Q: A leucine on a long helix of the target, a MerR family transcriptional regulator from Gammaproteobacteria, sits ringed by side chains from a 94-residue minibinder. How do the two chains meet?

The target is: MVKSETRIEGVVMDEGFVVTLAELTQLCGSSGRTLQLLVGEGVLRPRAGGAPGEWRFDGVAVQRARRALRLRHDLELNLSGTALALDLLDELEALRERIRALEHQLGTLGGRDRG

The starting binder is: MSKAEKKIEALFEEGFIDEETKKLVIEFSKELPEEIEEFLDALFEANEDNVDPAVKAFLKLAKKLSKSNGDKPSKKERKFLKGAKDLILKVVAS

Predicted structure:
């Protein structure tokens, strides 16, 4: 059974899966320059390292990079617009999840509909 | 005062935007009048259950400014878009 479809240079860190900037470019199909600019816009936050060659990104950052690049391409946004759009969509999603959680709690208090 | 300017003034008077943001939205309403009108109309109908039209209008604004400026948006345009984003979030949260 094939464990992974994508080769990721695995440096096993104390906290699990991380990738370098070079590996992130391969996973995202993007340039190191673009990803560095996403870090500069605050879209990505490296887990460790000061200089780009020392940066490490966890799986959350990988998913965020993919989402940002997809959004940039699909909406034809510049990087600044991409950062603002992603921030808006993330905050709206978080708000909707909080509302759903509250509605579930109120439904649990007012009813016992277990199926 | 135009219909768009009346809506922008109302947002300022209700505390949703500050004076600097009000000035920017008015300035951009002259450059992108149809897009700003669509955004304001959607915003006045928005809440946590009906925010999609305002988001779509915001994204349309962002796309149009991206085409005009490429990867080097002006300080004014970045501040304007941030203000519009924050305005959507304030309206939904209120």
């Amino acid at each position: 059974m094939v464990k992974s479809e994508t080769r990721i240079e695995g440096v096993v860190m104390d906290e699990g899966f991380v990738v370098t900037l070079a590996e992130l470019t391969q996973l995202c199909g993007s340039s190191g320059r673009t990803l560095q600019l996403l870090v500069g816009e605050g879209v990505l936050r490296p887990r460790a390292g000061g200089a780009p060659g020392e940066w490490r990104f966890d799986g959350v950052a990988v998913q965020r990079a993919r989402r940002a690049l997809r959004l940039r391409h699909d909406l034809e946004l510049n990087l600044s617009g991409t950062a603002l759009a992603l921030d808006l969509l993330d905050e709206l999603e978080a708000l909707r999840e909080r509302i759903r959680a509250l509605e579930h709690q109120l439904g649990t208090l007012g009813g016992r509909d277990r199926g | 005062m135009s219909k768009a300017e009346k809506k922008i003034e109302a947002l300022f008077e209700e505390g949703f935007i500050d004076e600097e943001t009000k000035k920017l939205v008015i300035e951009f309403s002259k450059e992108l009048p149809e897009e700003i009108e669509e955004f304001l109309d959607a915003l006045f109908e928005a809440n946590e259950d009906n925010v999609d039209p305002a988001v779509k209008a915001f994204l349309k604004l962002a796309k149009k400014l991206s085409k005009s400026n490429g990867d080097k948006p002006s300080k004014k345009e970045r501040k304007f878009l941030k203000g519009a984003k924050d305005l959507i979030l304030k309206v939904v949260a209120s």

A: That residue is target Leu88, and binder helices 4 and 5 lie against it and the neighboring leucines. Polar links to target Glu41, Arg72, Glu76, Asn78 and Arg96 border this oily strip. Every structure and binding effect here is computed by a predictive model, not measured.

Q: The first step puts valine in place of Leu81 in binder helix 5. What happens?

A: Leu81 only grazes target Leu84, yet the mutation brings a large predicted loss. The variant has no reliable placement on the target. Valine is shorter and branches near the backbone, so it may support the helix less well.

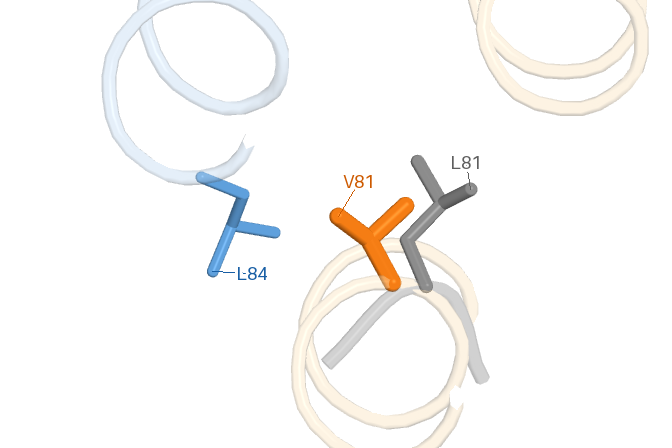
Valine in place of binder Leu81, overlaid on the earlier pose near target Leu84, with the old side chain gray, the new one orange and target residues blue. The close-ups each come from a single predicted structure, whose polar contacts are dashed; only those that persist from model to model count as bonds in the text.

Q: Back on the starting binder, what about glutamine in place of Thr21 and phenylalanine in place of Leu59?

A: Thr21, in helix 2, has no lasting target contact, while Leu59, in helix 4, rests on target Leu75. The pair scores above the start and becomes the running best. Phe59 keeps that contact and adds target Ala85 and Leu89, although binder Phe58 lets go of Ala85. Gln21 gains no steady partner. The larger ring plausibly fills a hydrophobic space, but neither mutation is tested alone.

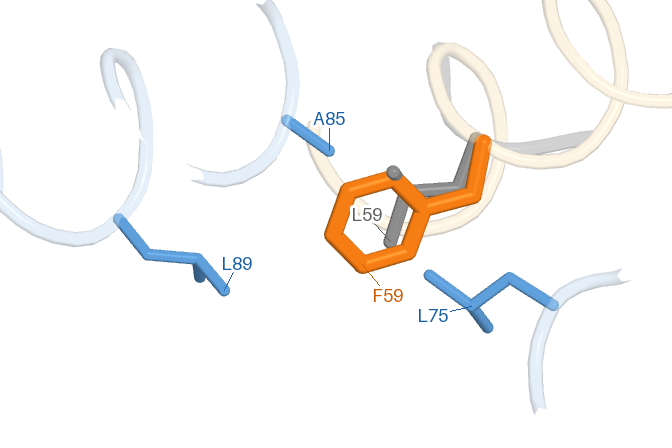
Phenylalanine in place of binder Leu59, with target Leu75, Ala85 and Leu89.

Q: With those carried forward, how does the binder take tyrosine in place of Ser66 and lysine in place of Leu81?

A: Ser66, in helix 4, nestles against target Leu77 and Asn78 and hydrogen-bonds to the latter's backbone. Leu81 now leans on target Leu84. This variant is predicted to bind far more weakly, and its position is uncertain. Tyrosine may crowd the target loop, and lysine brings charge to a greasy spot; either could be responsible.

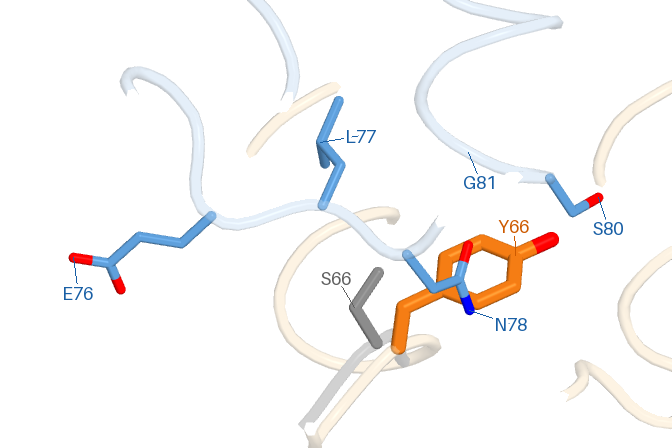
Tyrosine in place of binder Ser66, overlaid on the earlier pose beside target Glu76, Leu77 and Asn78.

Q: And isoleucine in place of Lys85, in binder helix 5?

A: Lys85 lies along target Leu84, Asp87 and Leu88 and forms a salt bridge with Glu91. The mutation scores far below the running best, leaving no dependable pose. Lysine probably suits this spot because its carbon chain covers leucines while its tip reaches an acid, which isoleucine cannot match.

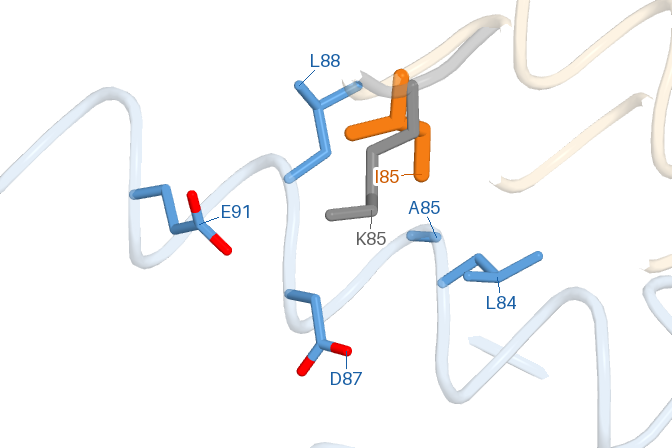
Isoleucine in place of binder Lys85, set on the earlier pose near target Leu84, Asp87, Leu88 and Glu91.

Q: What if the binder has lysine in place of Asp71 and phenylalanine in place of Arg78?

A: Asp71, in the loop between helices 4 and 5, pairs with target Arg72 and both touches Leu79 and hydrogen-bonds to its backbone. Arg78, in helix 5, pairs with target Glu41. The predicted loss is large, and no clear binding arrangement emerges. Giving up both salt bridges and setting a positive charge near an arginine are likely causes, though their shares are unknown.

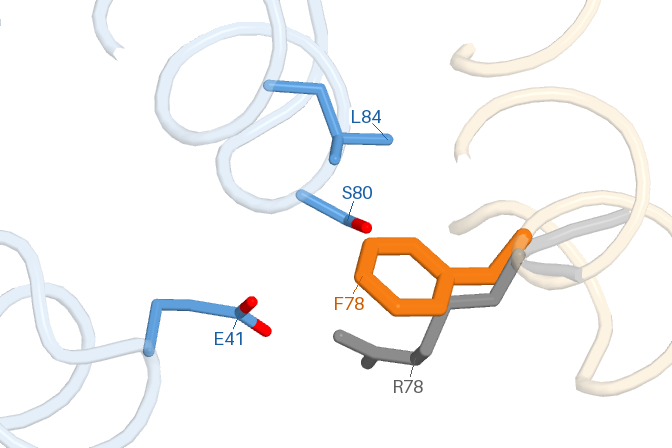
Phenylalanine in place of binder Arg78, overlaid on the earlier pose with target Glu41, Ser80 and Leu84.

Q: How about tyrosine in place of Phe58 with tryptophan in place of Lys85?

A: Both binder residues touch target Leu88, Phe58 from helix 4, and Lys85 also holds its bridge to target Glu91. Predicted binding is much weaker, with no trustworthy contacts to inspect. Tryptophan, like isoleucine, lacks the charge for that bridge, and tyrosine's hydroxyl may be unwelcome among leucines.

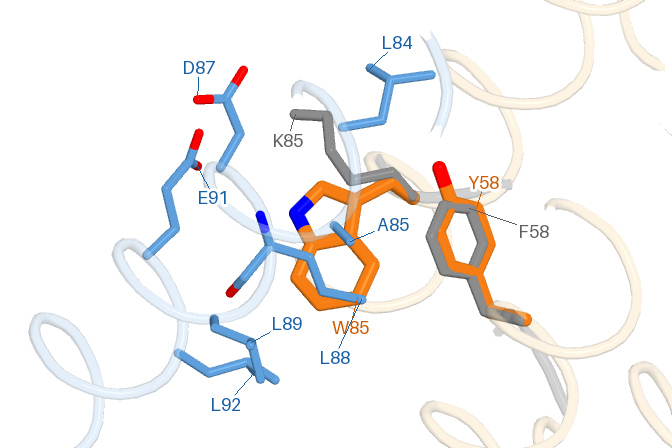
Tryptophan in place of binder Lys85 and tyrosine in place of Phe58, overlaid on the earlier pose around target Leu84, Leu88 and Glu91.

Q: Suppose tyrosine in place of Phe58 comes with aspartate in place of Glu77 instead?

A: Binder Phe58 sits on target Leu88, whereas Glu77, in binder helix 5, just brushes target Asn78. This pair scores far below the running best and cannot be placed with confidence. The recurring tyrosine is a suspect, but aspartate also favors helices less than glutamate does.

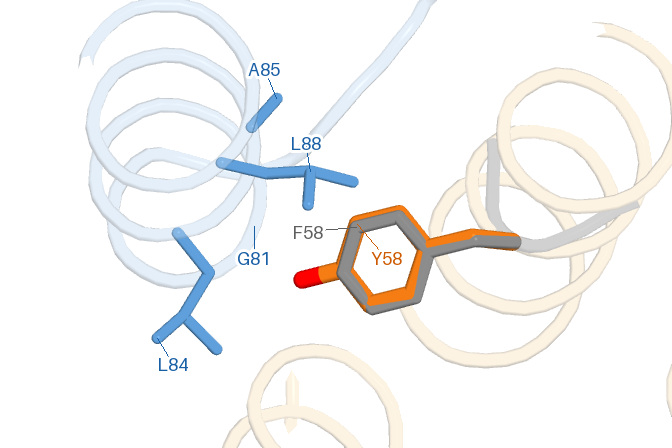
Tyrosine in place of binder Phe58, laid on the earlier pose near target Leu84, Ala85 and Leu88.

Q: The next step gives the binder aspartate in place of Phe59 and glutamine in place of Glu77. How does it fare?

A: Phe59 covers target Leu75, Ala85 and Leu89, and Glu77 skims target Asn78. A large predicted loss follows, without a settled pose. Burying a small acid where a hydrophobic ring sits is probably costly, although the glutamine may contribute.

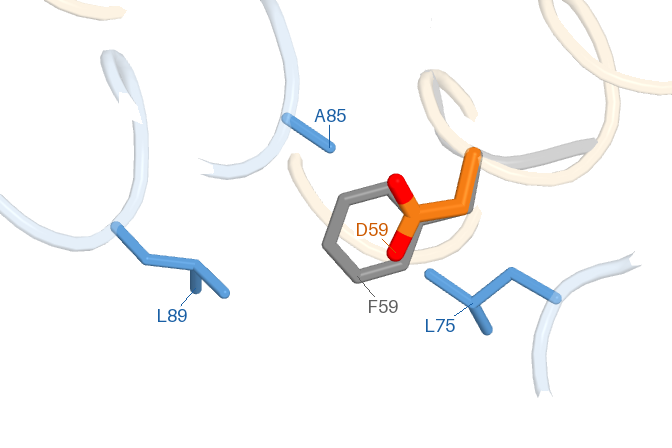
Aspartate in place of binder Phe59, overlaid on the earlier pose with target Leu75, Ala85 and Leu89.

Q: What of glutamine in place of Glu77 together with isoleucine in place of Leu81?

A: Binder Glu77 is marginal against target Asn78, and binder Leu81 rests on target Leu84. The variant is predicted to bind much more weakly, in no well-defined orientation. Isoleucine branches early, as valine does, which suggests that leucine's shape matters. However, glutamine also removes a charge, so the cause stays open.

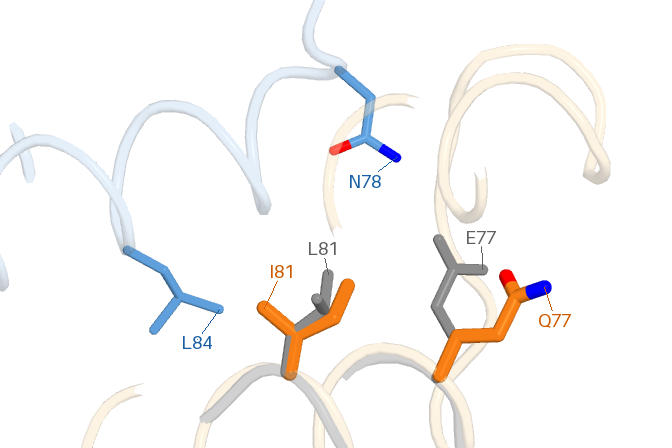
Isoleucine in place of binder Leu81 and glutamine in place of Glu77, overlaid on the earlier pose near target Asn78 and Leu84.

Q: In binder helix 4, what comes of threonine in place of Asp52 and asparagine in place of Lys67?

A: Asp52 makes a salt bridge with target Arg96, and Lys67 only just reaches target Glu76. Together the mutations score far below the running best, and the docking is doubtful. Each removes a charge that complements the target, and both new residues may weaken the helix.

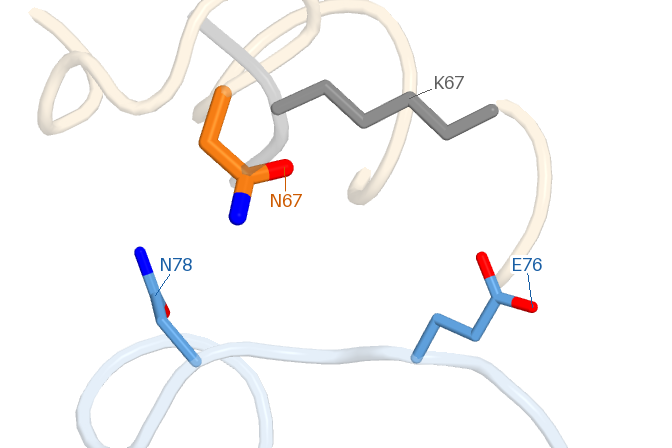
Asparagine in place of binder Lys67, with target Glu76 and Asn78.

Q: And glutamate in place of Val55 with valine in place of Arg78?

A: Val55, in binder helix 4, presses on target Leu88, while binder Arg78 bridges to target Glu41. The result is a large predicted loss. Glu55 meets target Leu92 instead, and Val78 merely grazes target Ser80 and Leu84. Binder Lys63 picks up target Leu75, but binder Asp71 and Pro73 lose their packing against target Leu79 and Ser80, respectively. An acid among leucines and the missing salt bridge could both hurt.

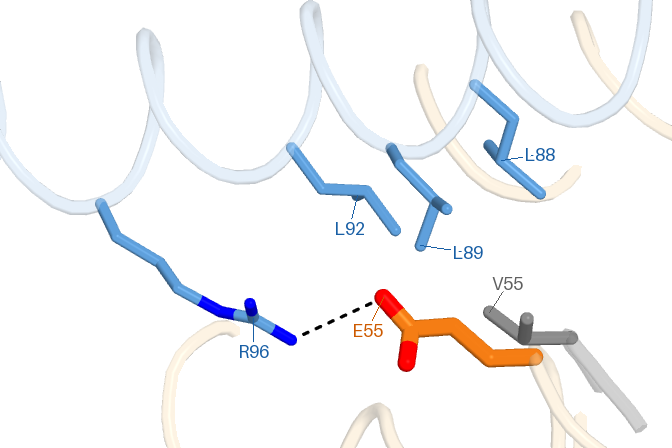
Glutamate in place of binder Val55, with target Leu88, Leu89, Leu92 and Arg96.

Q: What does valine in place of Ile36 do?

A: Ile36 belongs to binder helix 3 and has no consistent contact with the target. Even so, the variant scores far below the running best and lacks a credible pose. Interface contacts do not explain this; the binder's own packing might be affected.

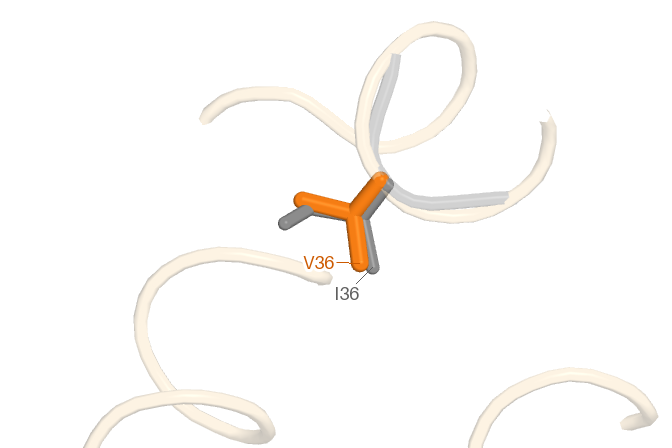
Valine in place of binder Ile36, overlaid on the earlier pose, with no target residue close enough to draw.

Q: And glutamate in place of Lys23, in binder helix 2?

A: Lys23 also has no steady partner on the target. Reversing its charge gives a large predicted loss and an unresolved placement. Again, the contacts offer no explanation.

Q: What happens with glycine in place of Val51 and aspartate in place of Ser66?

A: That pair comes just before the Lys23 step, on the same running best. In binder helix 4, Val51 lightly touches target Leu92 and Arg96, and Ser66 bonds to the backbone of target Asn78. Binding is predicted to be far weaker, with no firm pose. Glycine may loosen the helix, and aspartate, which normally cannot donate a side-chain hydrogen bond, may fit the target loop poorly.

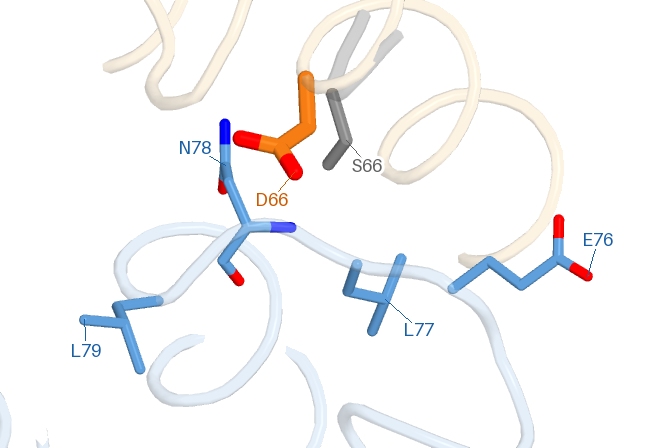
Aspartate in place of binder Ser66, overlaid on the earlier pose beside target Glu76, Leu77, Asn78 and Leu79.

Q: So glutamate in place of Lys23 is a separate, single mutation?

A: Yes, and it is not carried forward either. The running best still differs from the start only by Gln21 and Phe59.

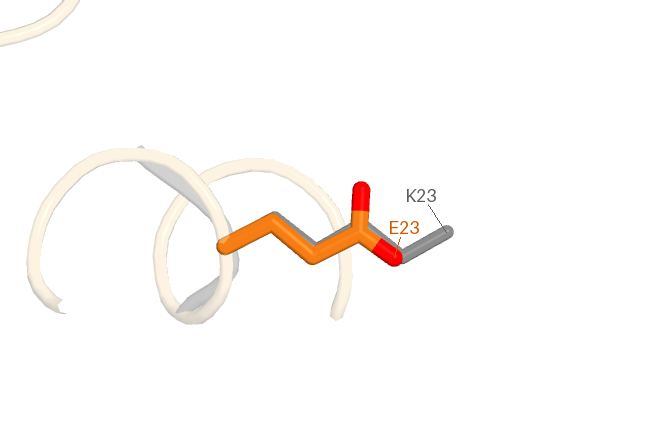
Glutamate in place of binder Lys23, overlaid on the earlier pose, with no target residue in drawing range.

Q: How does that binder respond to threonine in place of Val51 and phenylalanine in place of Pro73?

A: Val51 skirts target Leu92 and Arg96, and Pro73, in the binder loop, touches target Ser80. This is a predicted gain, and both mutations join the running best. Thr51 hydrogen-bonds to target Arg96. Phe73 spreads over target Asn78, Ser80, Gly81 and Leu84, and its backbone bonds to Ser80. Binder Asp71 also gains backbone-to-backbone hydrogen bonds with target Leu79 and Ser80. The new polar link, a better-seated loop or both could account for the gain.

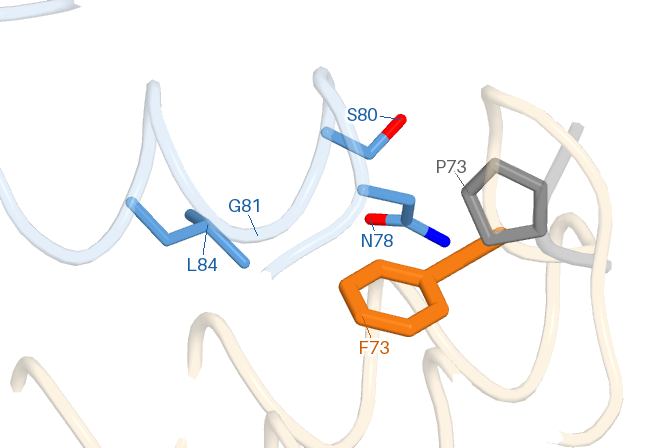
Phenylalanine in place of binder Pro73, with target Asn78, Ser80, Gly81 and Leu84.

Q: From there, what about arginine in place of Lys82?

A: Lys82, in binder helix 5, makes only glancing contact with target Leu84. The variant is predicted to bind more tightly and becomes the running best. Arg82 touches the same leucine just as lightly, so the contacts do not reveal why.

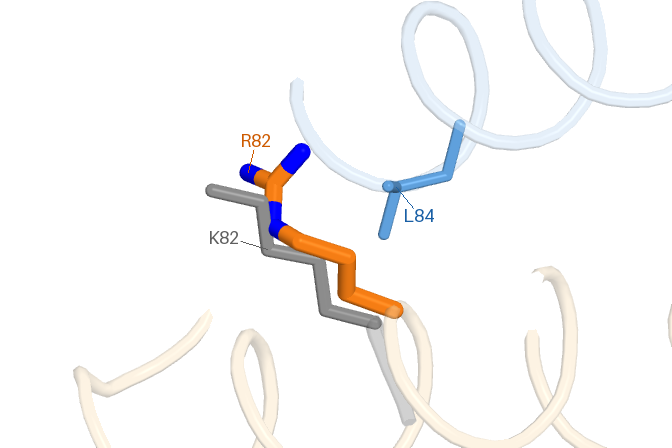
Arginine in place of binder Lys82, with target Leu84.

Q: And asparagine in place of Asp86, in the same helix?

A: Binder Asp86 sits near target Glu91, another negative charge. The mutation scores about level with the running best and is not kept. Asn86 has no steady target contact, and the repulsion it removes is presumably minor.

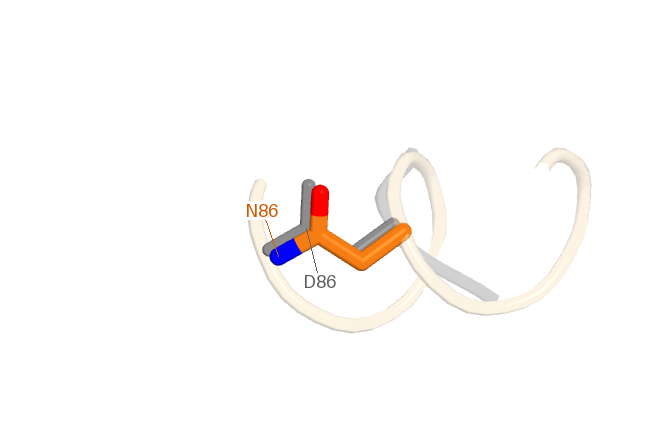
Asparagine in place of binder Asp86, with no target residue near enough to show.

Q: Which design comes out best overall?

A: The binder carrying Gln21, Thr51, Phe59, Phe73 and Arg82 scores far above the start, and its interface is predicted with confidence.

Its sequence is: MSKAEKKIEALFEEGFIDEEQKKLVIEFSKELPEEIEEFLDALFEANEDNTDPAVKAFFKLAKKLSKSNGDKFSKKERKFLRGAKDLILKVVAS

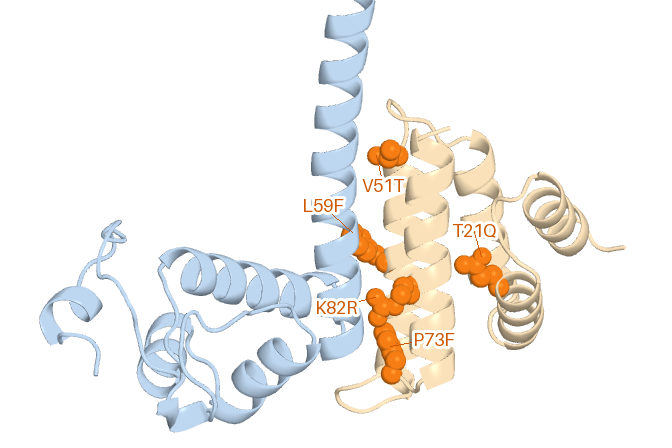
The whole final complex, with the target pale blue, the binder pale orange and side chains that differ from the start as orange spheres.

Q: What does this target want from a binder?

A: The predictions favor hydrophobic cover for its leucine strip. Binder Val55, Phe58, Ile88 and Leu89 surround target Leu88, binder Leu81 meets target Leu84, and binder Val92 and Ala93 reach target Leu95. Aromatic rings at binder positions 59 and 73 extend that cover, though each arrives with a second mutation.

Around the strip, they favor matched polar groups: binder Arg78 for target Glu41, Lys85 for target Glu91, Thr51 for target Arg96, and a small Ser66 for target Asn78. The binder loop adds backbone hydrogen bonds to target Leu79 and Ser80.

They disfavor valine at binder position 81 and isoleucine at 85. Paired mutations also argue, less directly, against charges on the hydrophobic face, broken salt bridges, tyrosine at 58, and bulk or acid at 66. Positions away from the interface need care too, since single mutations at binder Lys23 and Ile36 each bring a large predicted loss.